Scientist: The target is an archaeal lipoate--protein ligase.

Target sequence: MHTQAMEKVEGGKLLVIKVDFGDKIEKVDITGDFFAHPEESIKEIEKRLAGIKKDFDEKEIAEELQKVIAEKGYQLIGLDAAAIARVLKKAVDQK

Starting antibody Fv, numbered sequentially along each chain: VH: QVQLQQSGPELVKPGVSVKISCKASGYTFTSYAIYWVKQRPGQGLEWIGWISAVIDFEKYNEKFKGKATLTADTSSSTASMQLSSLTSEDSAVYFCARNDDDKLDYWGQGTSVTVSS VL: DIVLTQSPASLAVSLGQRATISCRASESLRALGKEYLNWYQQKPGQPPKLLIYRASNLASGIPARFSGSGSRTDFTLTINPVEADDVATYYCQQNVGLTATFGSGTKLEIK

Co-folded model of the target and the binder:
């Protein structure tokens, strides 16, 4: 399956998540109107989402992403762990 | 060479506060969280909390909320823990540790706090 | 709260033999395709030292006679063969999500 979802987050900024999945998430592509530092932060988040079962619990993923973001000191503006988890769940739940 | 250097031993009276420092060197301080761990004499390890070196995020063990306050200063590459309203139960060795990719790979030498009445 | 139950609490093993230490979690430690269980060694008067991370990965500088296995709720640290330098207390630790917990420890002695 190849799907996408999008959401306007705080300040009217767009977040787009494209996902390839079968029983598990295979690839995630996170784009939008946000700032991310260091430059590899989004790619590392994308890599950490690969291999998760498609029926994941949104809250659990949001917590694991918040842990990664905080531990690595990723500075994200216009994007956060909750938004990523929410939009990712929306994408995998598409009909 | 990664090193976490903690402040020296503390001998204090009940009811006061103490602040333990943990100065990092040999790595990029802003890329790793700092964990804090308590060990009472002859006892096991107890997680207190952890703090991001950069963003405004701390997580505490519920047991230590109100007891421990974690801070980090990027300009001095120093993480600190304040322990408030000290009692004899707070007498322990306290460690800071660097978290790298879900593991505590480098540890400070420990800071002994003795609360005497 | 995730509880880690270590067994045995203490263990006496002859030099050259195998030591096996168990850590059981009250909940699965699996998240994001990883097992969030680490093992540490602590000698008296010293800070803990990382041995094994994410259940089965040997930390840098740790001899291959240390190994870890297990998944979800059941994990094992194996020391084979046991050497005199291995006299210490061993702790498992979980860090699933935003919190962390240590096991109660297992003291290893040479008999």
């Amino acid at each position: 399956m190849h799907t996408q979802a999008m959401e306007k987050v705080e300040g009217g900024k767009l977040l787009v998540i494209k996902v390839d999945f079968g029983d598990k998430i295979e690839k995630v592509d996170i784009t939008g109107d946000f700032f991310a530092h260091p430059e590899e932060s989004i790619k590392e988040i994308e890599k950490r989402l690969a291999g998760i079962k498609k029926d994941f619990d949104e809250k659990e993923i949001a917590e694991e992403l918040q842990k990664v973001i905080a531990e690595k000191g990723y500075q994200l503006i216009g994007l956060d762990a909750a938004a990523i988890a929410r939009v990712l769940k929306k994408a995998v739940d598409q009909k | 060479q990664v090193q976490l250097q903690q402040s020296g031993p503390e001998l204090v009276k009940p009811g006061v506060s103490v602040k333990i420092s943990c100065k990092a060197s040999g790595y990029t301080f802003t890329s790793y969280a700092i964990y804090w761990v308590k060990q009472r004499p002859g006892q096991g390890l107890e997680w207190i909390g952890w703090i991001s070196a950069v963003i405004d995020f701390e997580k505490y063990n519920e047991k230590f909320k109100g007891k421990a306050t974690l801070t980090a200063d990027t300009s001095s590459s120093t993480a600190s823990m304040q322990l408030s309203s000290l009692t004899s139960e707070d007498s322990a060795v306290y460690f800071c540790a660097r978290n790298d990719d879900d593991k505590l790979d480098y540890w400070g030498q420990g800071t002994s706090v003795t609360v005497s009445s | 709260d995730i509880v880690l139950t270590q067994s045995p609490a203490s263990l006496a093993v002859s030099l050259g033999q195998r030591a096996t230490i168990s850590c059981r979690a009250s909940e699965s430690l699996r998240a994001l395709g990883k097992e969030y269980l680490n093992w540490y060694q602590q000698k008296p008067g010293q800070p803990p030292k990382l041995l094994i991370y994410r259940a089965s990965n040997l930390a840098s500088g740790i001899p291959a006679r240390f190994s870890g296995s297990g998944s979800r709720t059941d994990f094992t640290l194996t020391i084979n063969p046991v050497e005199a330098d291995d006299v210490a207390t061993y702790y498992c630790q979980q860090n699933v999500g935003l919190t962390a917990t240590f096991g109660s420890g297992t003291k290893l002695e040479i008999k």

Colleague: All structures and binding effects here are computed, not measured.

Scientist: VL Val96 has no steady target contact. What happens to binding with VL p.Val96Gly?

Colleague: It is predicted to get much weaker, with no reliable pose. Glycine may loosen CDR-L3, whose neighbouring backbone holds target Lys67.

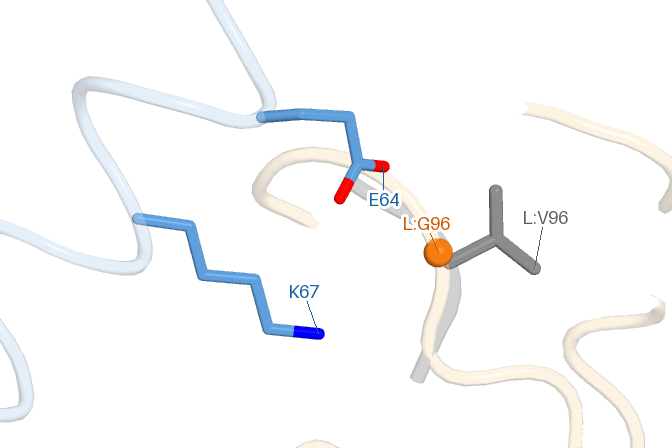
VL p.Val96Gly near Glu64 and Lys67, with the old side chain gray, the new one orange and target residues blue. These views use one predicted model apiece and draw its polar contacts as dashes; a bond that most other predictions lack is treated as absent in the text.

Scientist: Is VL p.Val96Lys, at that same position, expected to increase affinity?

Colleague: Yes, an increase is expected, and this becomes the parent. The lysine brushes target Glu60 and Glu64, and VL Leu98 gains contact with Glu63. Positive charge probably suits this acidic helix face.

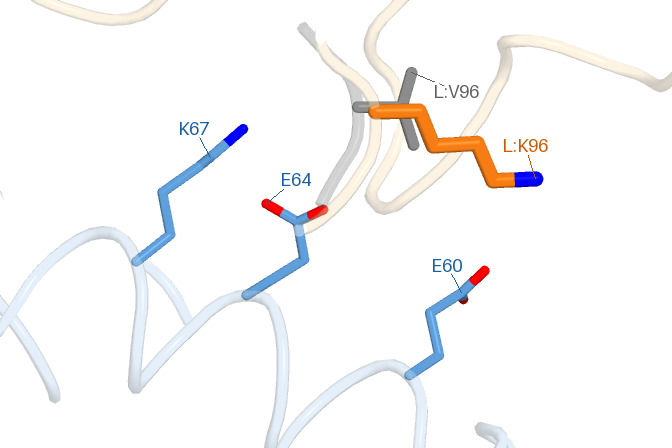
VL p.Val96Lys with target Glu60, Glu64 and Lys67.

Scientist: VH Ser31 grazes target Glu71 and Lys72, and VH Asp102 pairs with Lys67 but lies near Glu71. VL Ala31 rests on Glu60, while VL Gly33 has no steady partner. How does VH p.Ser31Gly/p.Asp102Ser with VL p.Ala31Val/p.Gly33Leu alter the interaction?

Colleague: It is enhanced in the prediction, so all four carry forward. VL Val31 adds target Glu64, VL Leu33 covers Gly51, and VH Gly31 keeps its light contacts. VH Ser102 gives up both the salt bridge and the like-charge pairing. Extra packing and less repulsion may both help, but no swap is isolated.

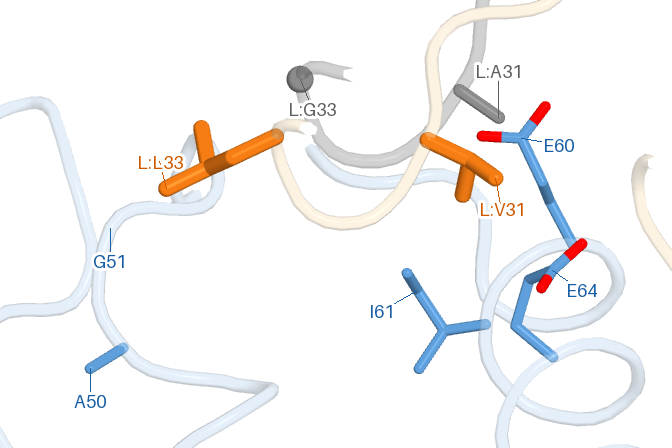
VL p.Ala31Val/p.Gly33Leu with target Gly51, Glu60 and Glu64.

Scientist: VH Val54 lies against target Gly73 and Gln75, and VL Glu35 makes no lasting contact. Would VH p.Val54Gln with VL p.Glu35Asp make the binder better?

Colleague: Probably yes, by the prediction, and both join the parent. The swapped positions have the same contacts as before, though VH Ser102 now hydrogen-bonds to target Lys67. The contacts leave the gain largely unexplained.

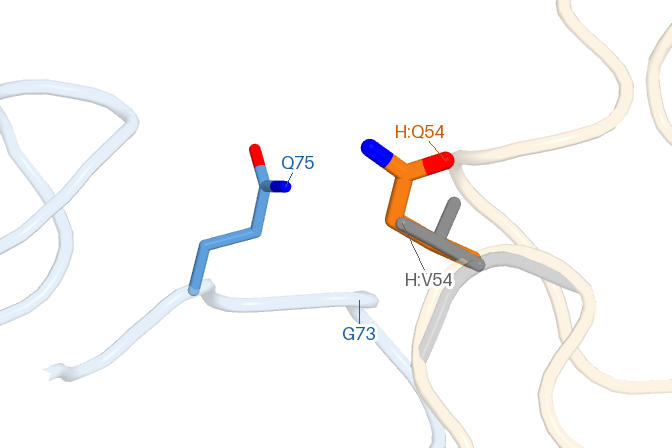
VH p.Val54Gln with target Gly73 and Gln75.

Scientist: VH Tyr32 grazes target Glu71, VL Arg30 has no steady partner, and VL Leu32 contacts Arg48, Ile61 and Glu64. Is VH p.Tyr32Ser with VL p.Arg30Tyr/p.Leu32Ala likely to hurt the interaction?

Colleague: No, it is predicted to help, giving a new parent. VH Ser32 forms a backbone hydrogen bond with target Glu71, and VH Ser102 switches from Lys67 to Glu71, bonding through backbone and side chain. VL Tyr30 brushes Glu60, and VL Ala32 keeps only Glu64. The smaller residues may let the loops settle around Glu71, though the credit belongs to the set.

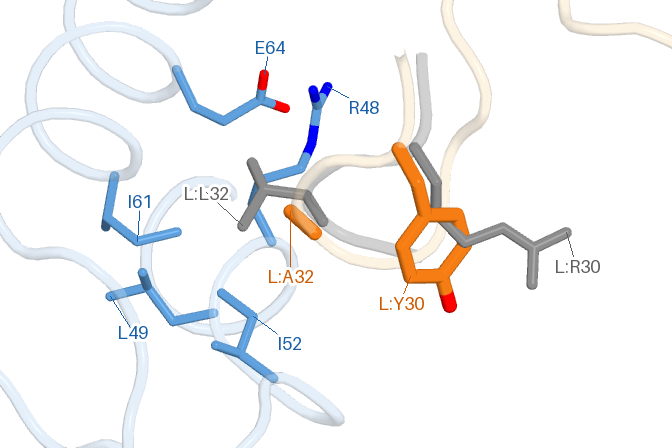
VL p.Arg30Tyr/p.Leu32Ala with target Arg48, Ile61 and Glu64.

Scientist: VH Trp50 covers target Ala70 and Glu71, while VL Lys34 lies against Arg48 despite their like charges. What happens with VH p.Trp50Tyr and VL p.Lys34Tyr?

Colleague: Predicted binding gets weaker, so the parent stays. VL Tyr34 still meets target Arg48, but VH Tyr50 only skims Ala70, and VH Ser52 and Ile55 lose some packing. The smaller ring may cover the helix less well, a loss that a new salt bridge from VH Asp100 to Lys72 apparently cannot offset.

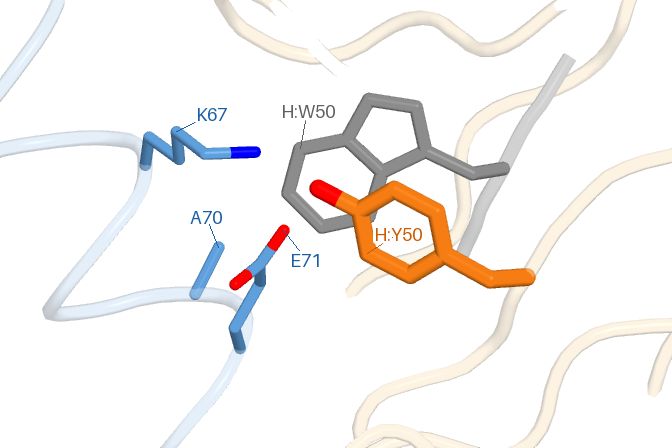
VH p.Trp50Tyr with target Lys67, Ala70 and Glu71.

Scientist: VH Ser32 bonds to target Glu71's backbone, VH Asp101 grazes Arg48 and Glu71, and VL Tyr30 brushes Glu60. Should VH p.Ser32Asp/p.Asp101Tyr with VL p.Tyr30Arg increase affinity?

Colleague: No, a large decrease is expected, and no dependable pose emerges. Aspartate beside target Glu71 could be repelled, but either other swap could be responsible.

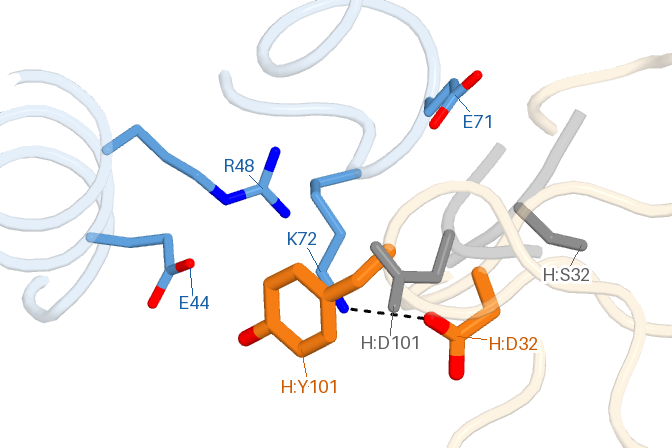
VH p.Ser32Asp/p.Asp101Tyr with target Arg48, Glu71 and Lys72.

Scientist: VH Ser32 and Ser102 bond to target Glu71, VH Gln54 now rests only on Gly73, and VL Gly97 skims Glu63 and Lys67. How does VH p.Ser32His/p.Gln54Thr/p.Ser102Ala with VL p.Gly97His alter the interaction?

Colleague: It is greatly diminished in the model. VH Thr54 adds target Gln75, VL His97 bonds to Glu63, and VH Ala33 and Tyr35 bond to Glu71. Yet both serines' hydrogen bonds disappear, which suggests that the new ones are poor substitutes.

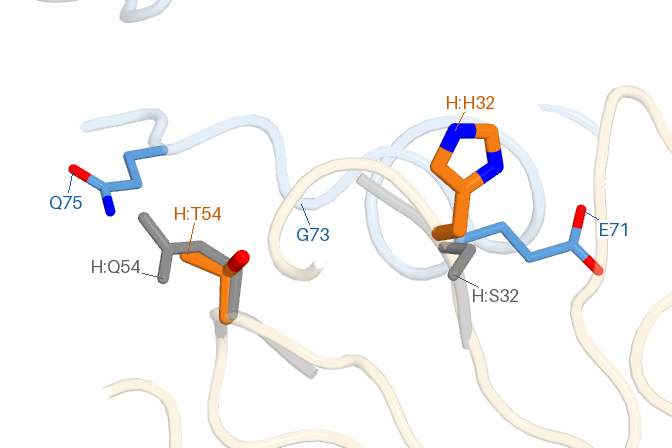
VH p.Ser32His/p.Gln54Thr with target Glu71, Gly73 and Gln75.

Scientist: VH Ile55 contacts target Ile69, Ala70 and Gly73, VH Ser102 holds Glu71, and VL Leu33 covers Gly51. Would VH p.Ile55Val/p.Ser102Phe with VL p.Leu33Thr be better?

Colleague: Probably not; the prediction looks worse. VL Thr33 keeps target Gly51, but the shorter VH Val55 misses Ile69. VH Phe102 lies against Lys67 and Val68 without bonding to Glu71. Lost reach and lost hydrogen bonds may both matter.

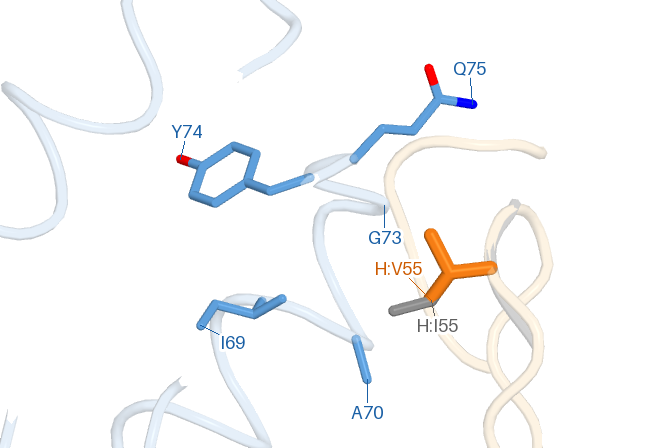
VH p.Ile55Val with target Ile69, Ala70 and Gly73.

Scientist: VH Thr30 skims target Lys72 and Gly73, VH Phe57 covers Gln66 and Ala70, VH Asp101 grazes Arg48 and Glu71, and VL Leu33 meets Gly51. Is VH p.Thr30Val/p.Phe57His/p.Asp101Ile with VL p.Leu33Ile likely to hurt?

Colleague: Yes, it is predicted to hurt badly, leaving no trustworthy pose. A more polar ring over target Ala70 could contribute, but these swaps cannot be separated.

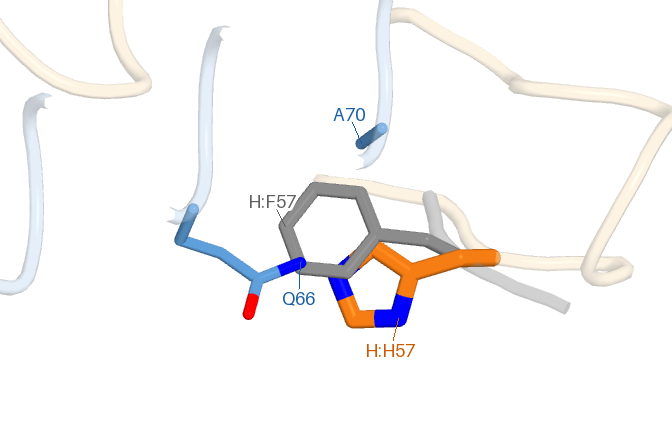
VH p.Phe57His, laid onto the parent's pose, with target Gln66 and Ala70.

Scientist: With VH Ser102 bonded to target Glu71 and VL Tyr30 brushing Glu60, what happens with VH p.Ser102Tyr and VL p.Tyr30Arg?

Colleague: Modelled binding gets far weaker, and the placement is uncertain. Tyrosine may be too bulky for the serine's site. However, both steps restoring VL Arg30 fare badly, so that swap is also suspect.

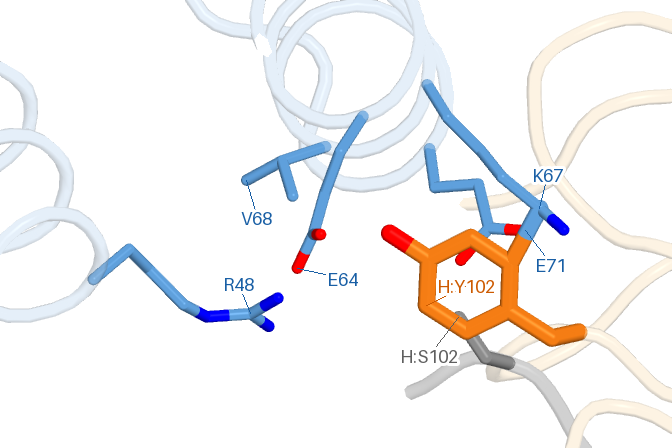
VH p.Ser102Tyr with target Lys67, Val68 and Glu71.

Scientist: VL Lys34 lies against target Arg48, while VL Tyr36 hydrogen-bonds to Glu64 and packs against it and Lys67. Is VL p.Lys34Glu/p.Tyr36Trp expected to raise affinity?

Colleague: No, a decrease is expected. VL Glu34 finds no steady partner despite its complementary charge, and VL Trp36 only skims target Arg48, Glu64 and Lys67. Losing the tyrosine's hydroxyl and fit is a plausible cause.

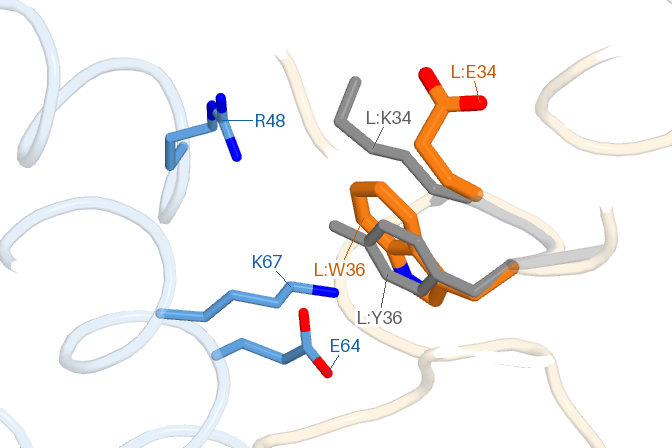
VL p.Lys34Glu/p.Tyr36Trp with target Arg48, Glu64 and Lys67.

Scientist: VH Phe57 covers target Gln66 and Ala70. How does VH p.Phe57Met alone alter the interaction?

Colleague: The predicted interaction is diminished. Methionine keeps target Gln66 but loses Ala70, and VH Trp50 slips off Glu71. A flat, nonpolar ring probably covers this helix surface better than a flexible chain.

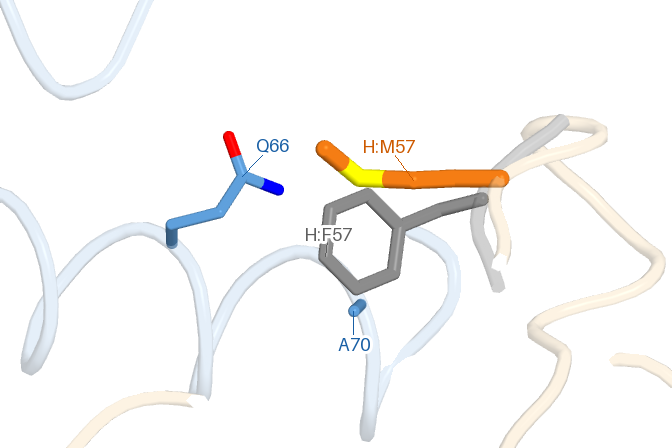
VH p.Phe57Met with target Gln66 and Ala70.

Scientist: VH Ser32 bonds to target Glu71, and VH Ile55 sits against Ile69, Ala70 and Gly73. Would VH p.Ser32Arg/p.Ile55Tyr improve the binder?

Colleague: Probably not; it looks much worse, with no convincing predicted pose. Either larger side chain might crowd the end of the target helix.

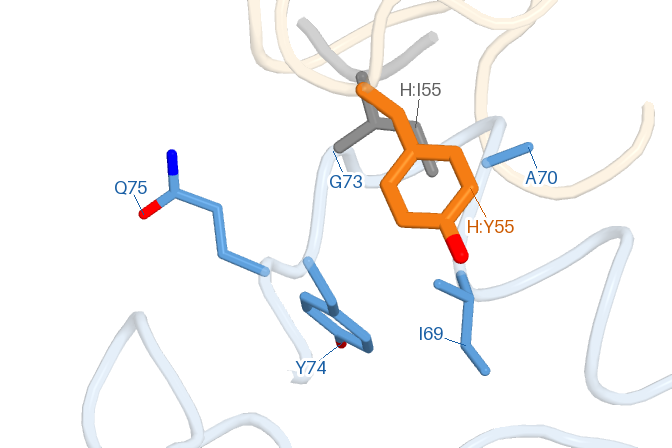
VH p.Ser32Arg/p.Ile55Tyr, showing position 55 with target Ile69, Ala70 and Gly73.

Scientist: VL Val31 contacts target Glu60 and Glu64, and VL Ala32 contacts Glu64. Is VL p.Val31Asp/p.Ala32Ser likely to hurt?

Colleague: Yes, severely in the prediction, and no pose is reliable. Aspartate would put negative charge beside both glutamates, a likely source of repulsion, though the serine may contribute.

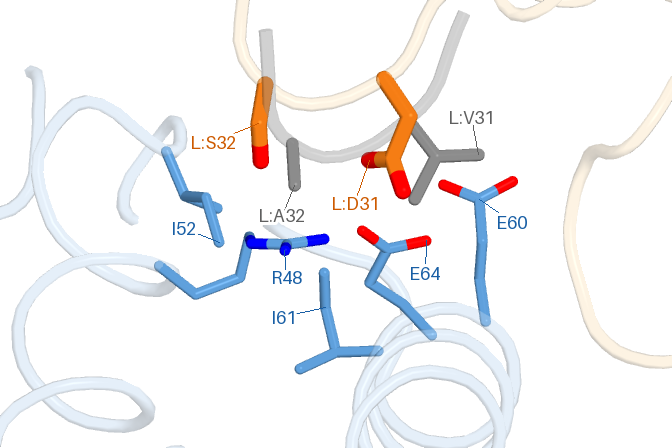
VL p.Val31Asp/p.Ala32Ser, laid onto the parent's pose, with target Glu60, Ile61 and Glu64.

Scientist: VH Thr30 skims target Lys72 and Gly73, and VH Asp100 grazes Lys72. What happens with VH p.Thr30Ser/p.Asp100Glu?

Colleague: Nothing really; predicted binding is roughly unchanged, and the parent stays. Both conservative swaps keep their faint contacts, probably too peripheral to matter much.

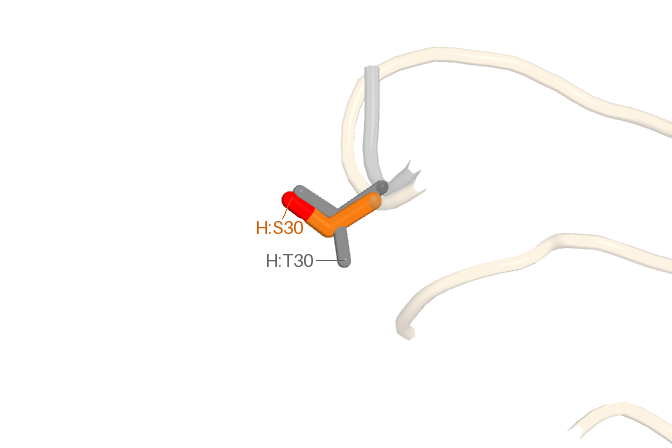
VH p.Thr30Ser, with no target residue close enough to be drawn.

Scientist: Which design comes out best overall?

Colleague: The parent from step five, predicted to bind far better than the start, with a confidently modelled interface. It carries VH p.Ser31Gly/p.Tyr32Ser/p.Val54Gln/p.Asp102Ser and VL p.Arg30Tyr/p.Ala31Val/p.Leu32Ala/p.Gly33Leu/p.Glu35Asp/p.Val96Lys.

Its sequence is: VH: QVQLQQSGPELVKPGVSVKISCKASGYTFTGSAIYWVKQRPGQGLEWIGWISAQIDFEKYNEKFKGKATLTADTSSSTASMQLSSLTSEDSAVYFCARNDDSKLDYWGQGTSVTVSS VL: DIVLTQSPASLAVSLGQRATISCRASESLYVALKDYLNWYQQKPGQPPKLLIYRASNLASGIPARFSGSGSRTDFTLTINPVEADDVATYYCQQNKGLTATFGSGTKLEIK

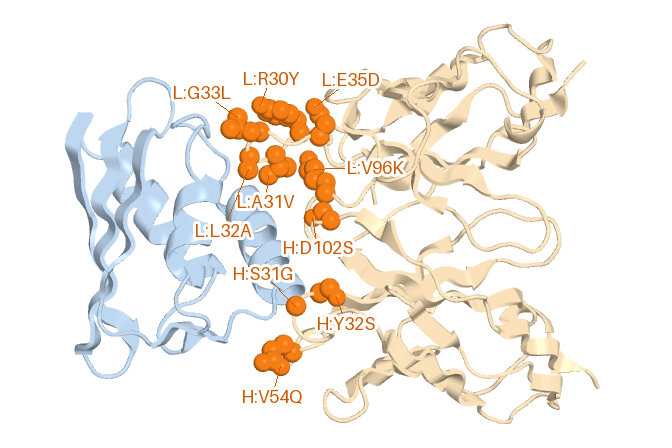
The final complex, with the target pale blue, the binder pale orange and side chains differing from the start as orange spheres.

Scientist: What does this target want from a binder?

Colleague: The predictions favor a grip along the target helix from Glu60 to Lys72. At its acidic start, they favor positive charge from VL Lys96, which ends up salt-bridged to Glu60, small nonpolar residues at VL 31 and 32, and VL Tyr36 bonding to Glu64. Midway, VL Leu98 packs along the helix and the backbone of VL Asn95 holds Lys67.

Around target Ala70, they favor broad nonpolar cover from VH Trp50, Ile55 and Phe57, with VH Ser52 bonding to the backbone. Target Glu71 is best served by small, neutral hydrogen-bonding partners: VH Ser32, Asn99 and Ser102.

They argue against glycine at VL 96 and methionine at VH 57. Less certainly, since these swaps come in groups, avoid acids facing the target's glutamates, bulk at VH 32 or 102, and resizing VH Trp50, VH Ile55 or VL Tyr36.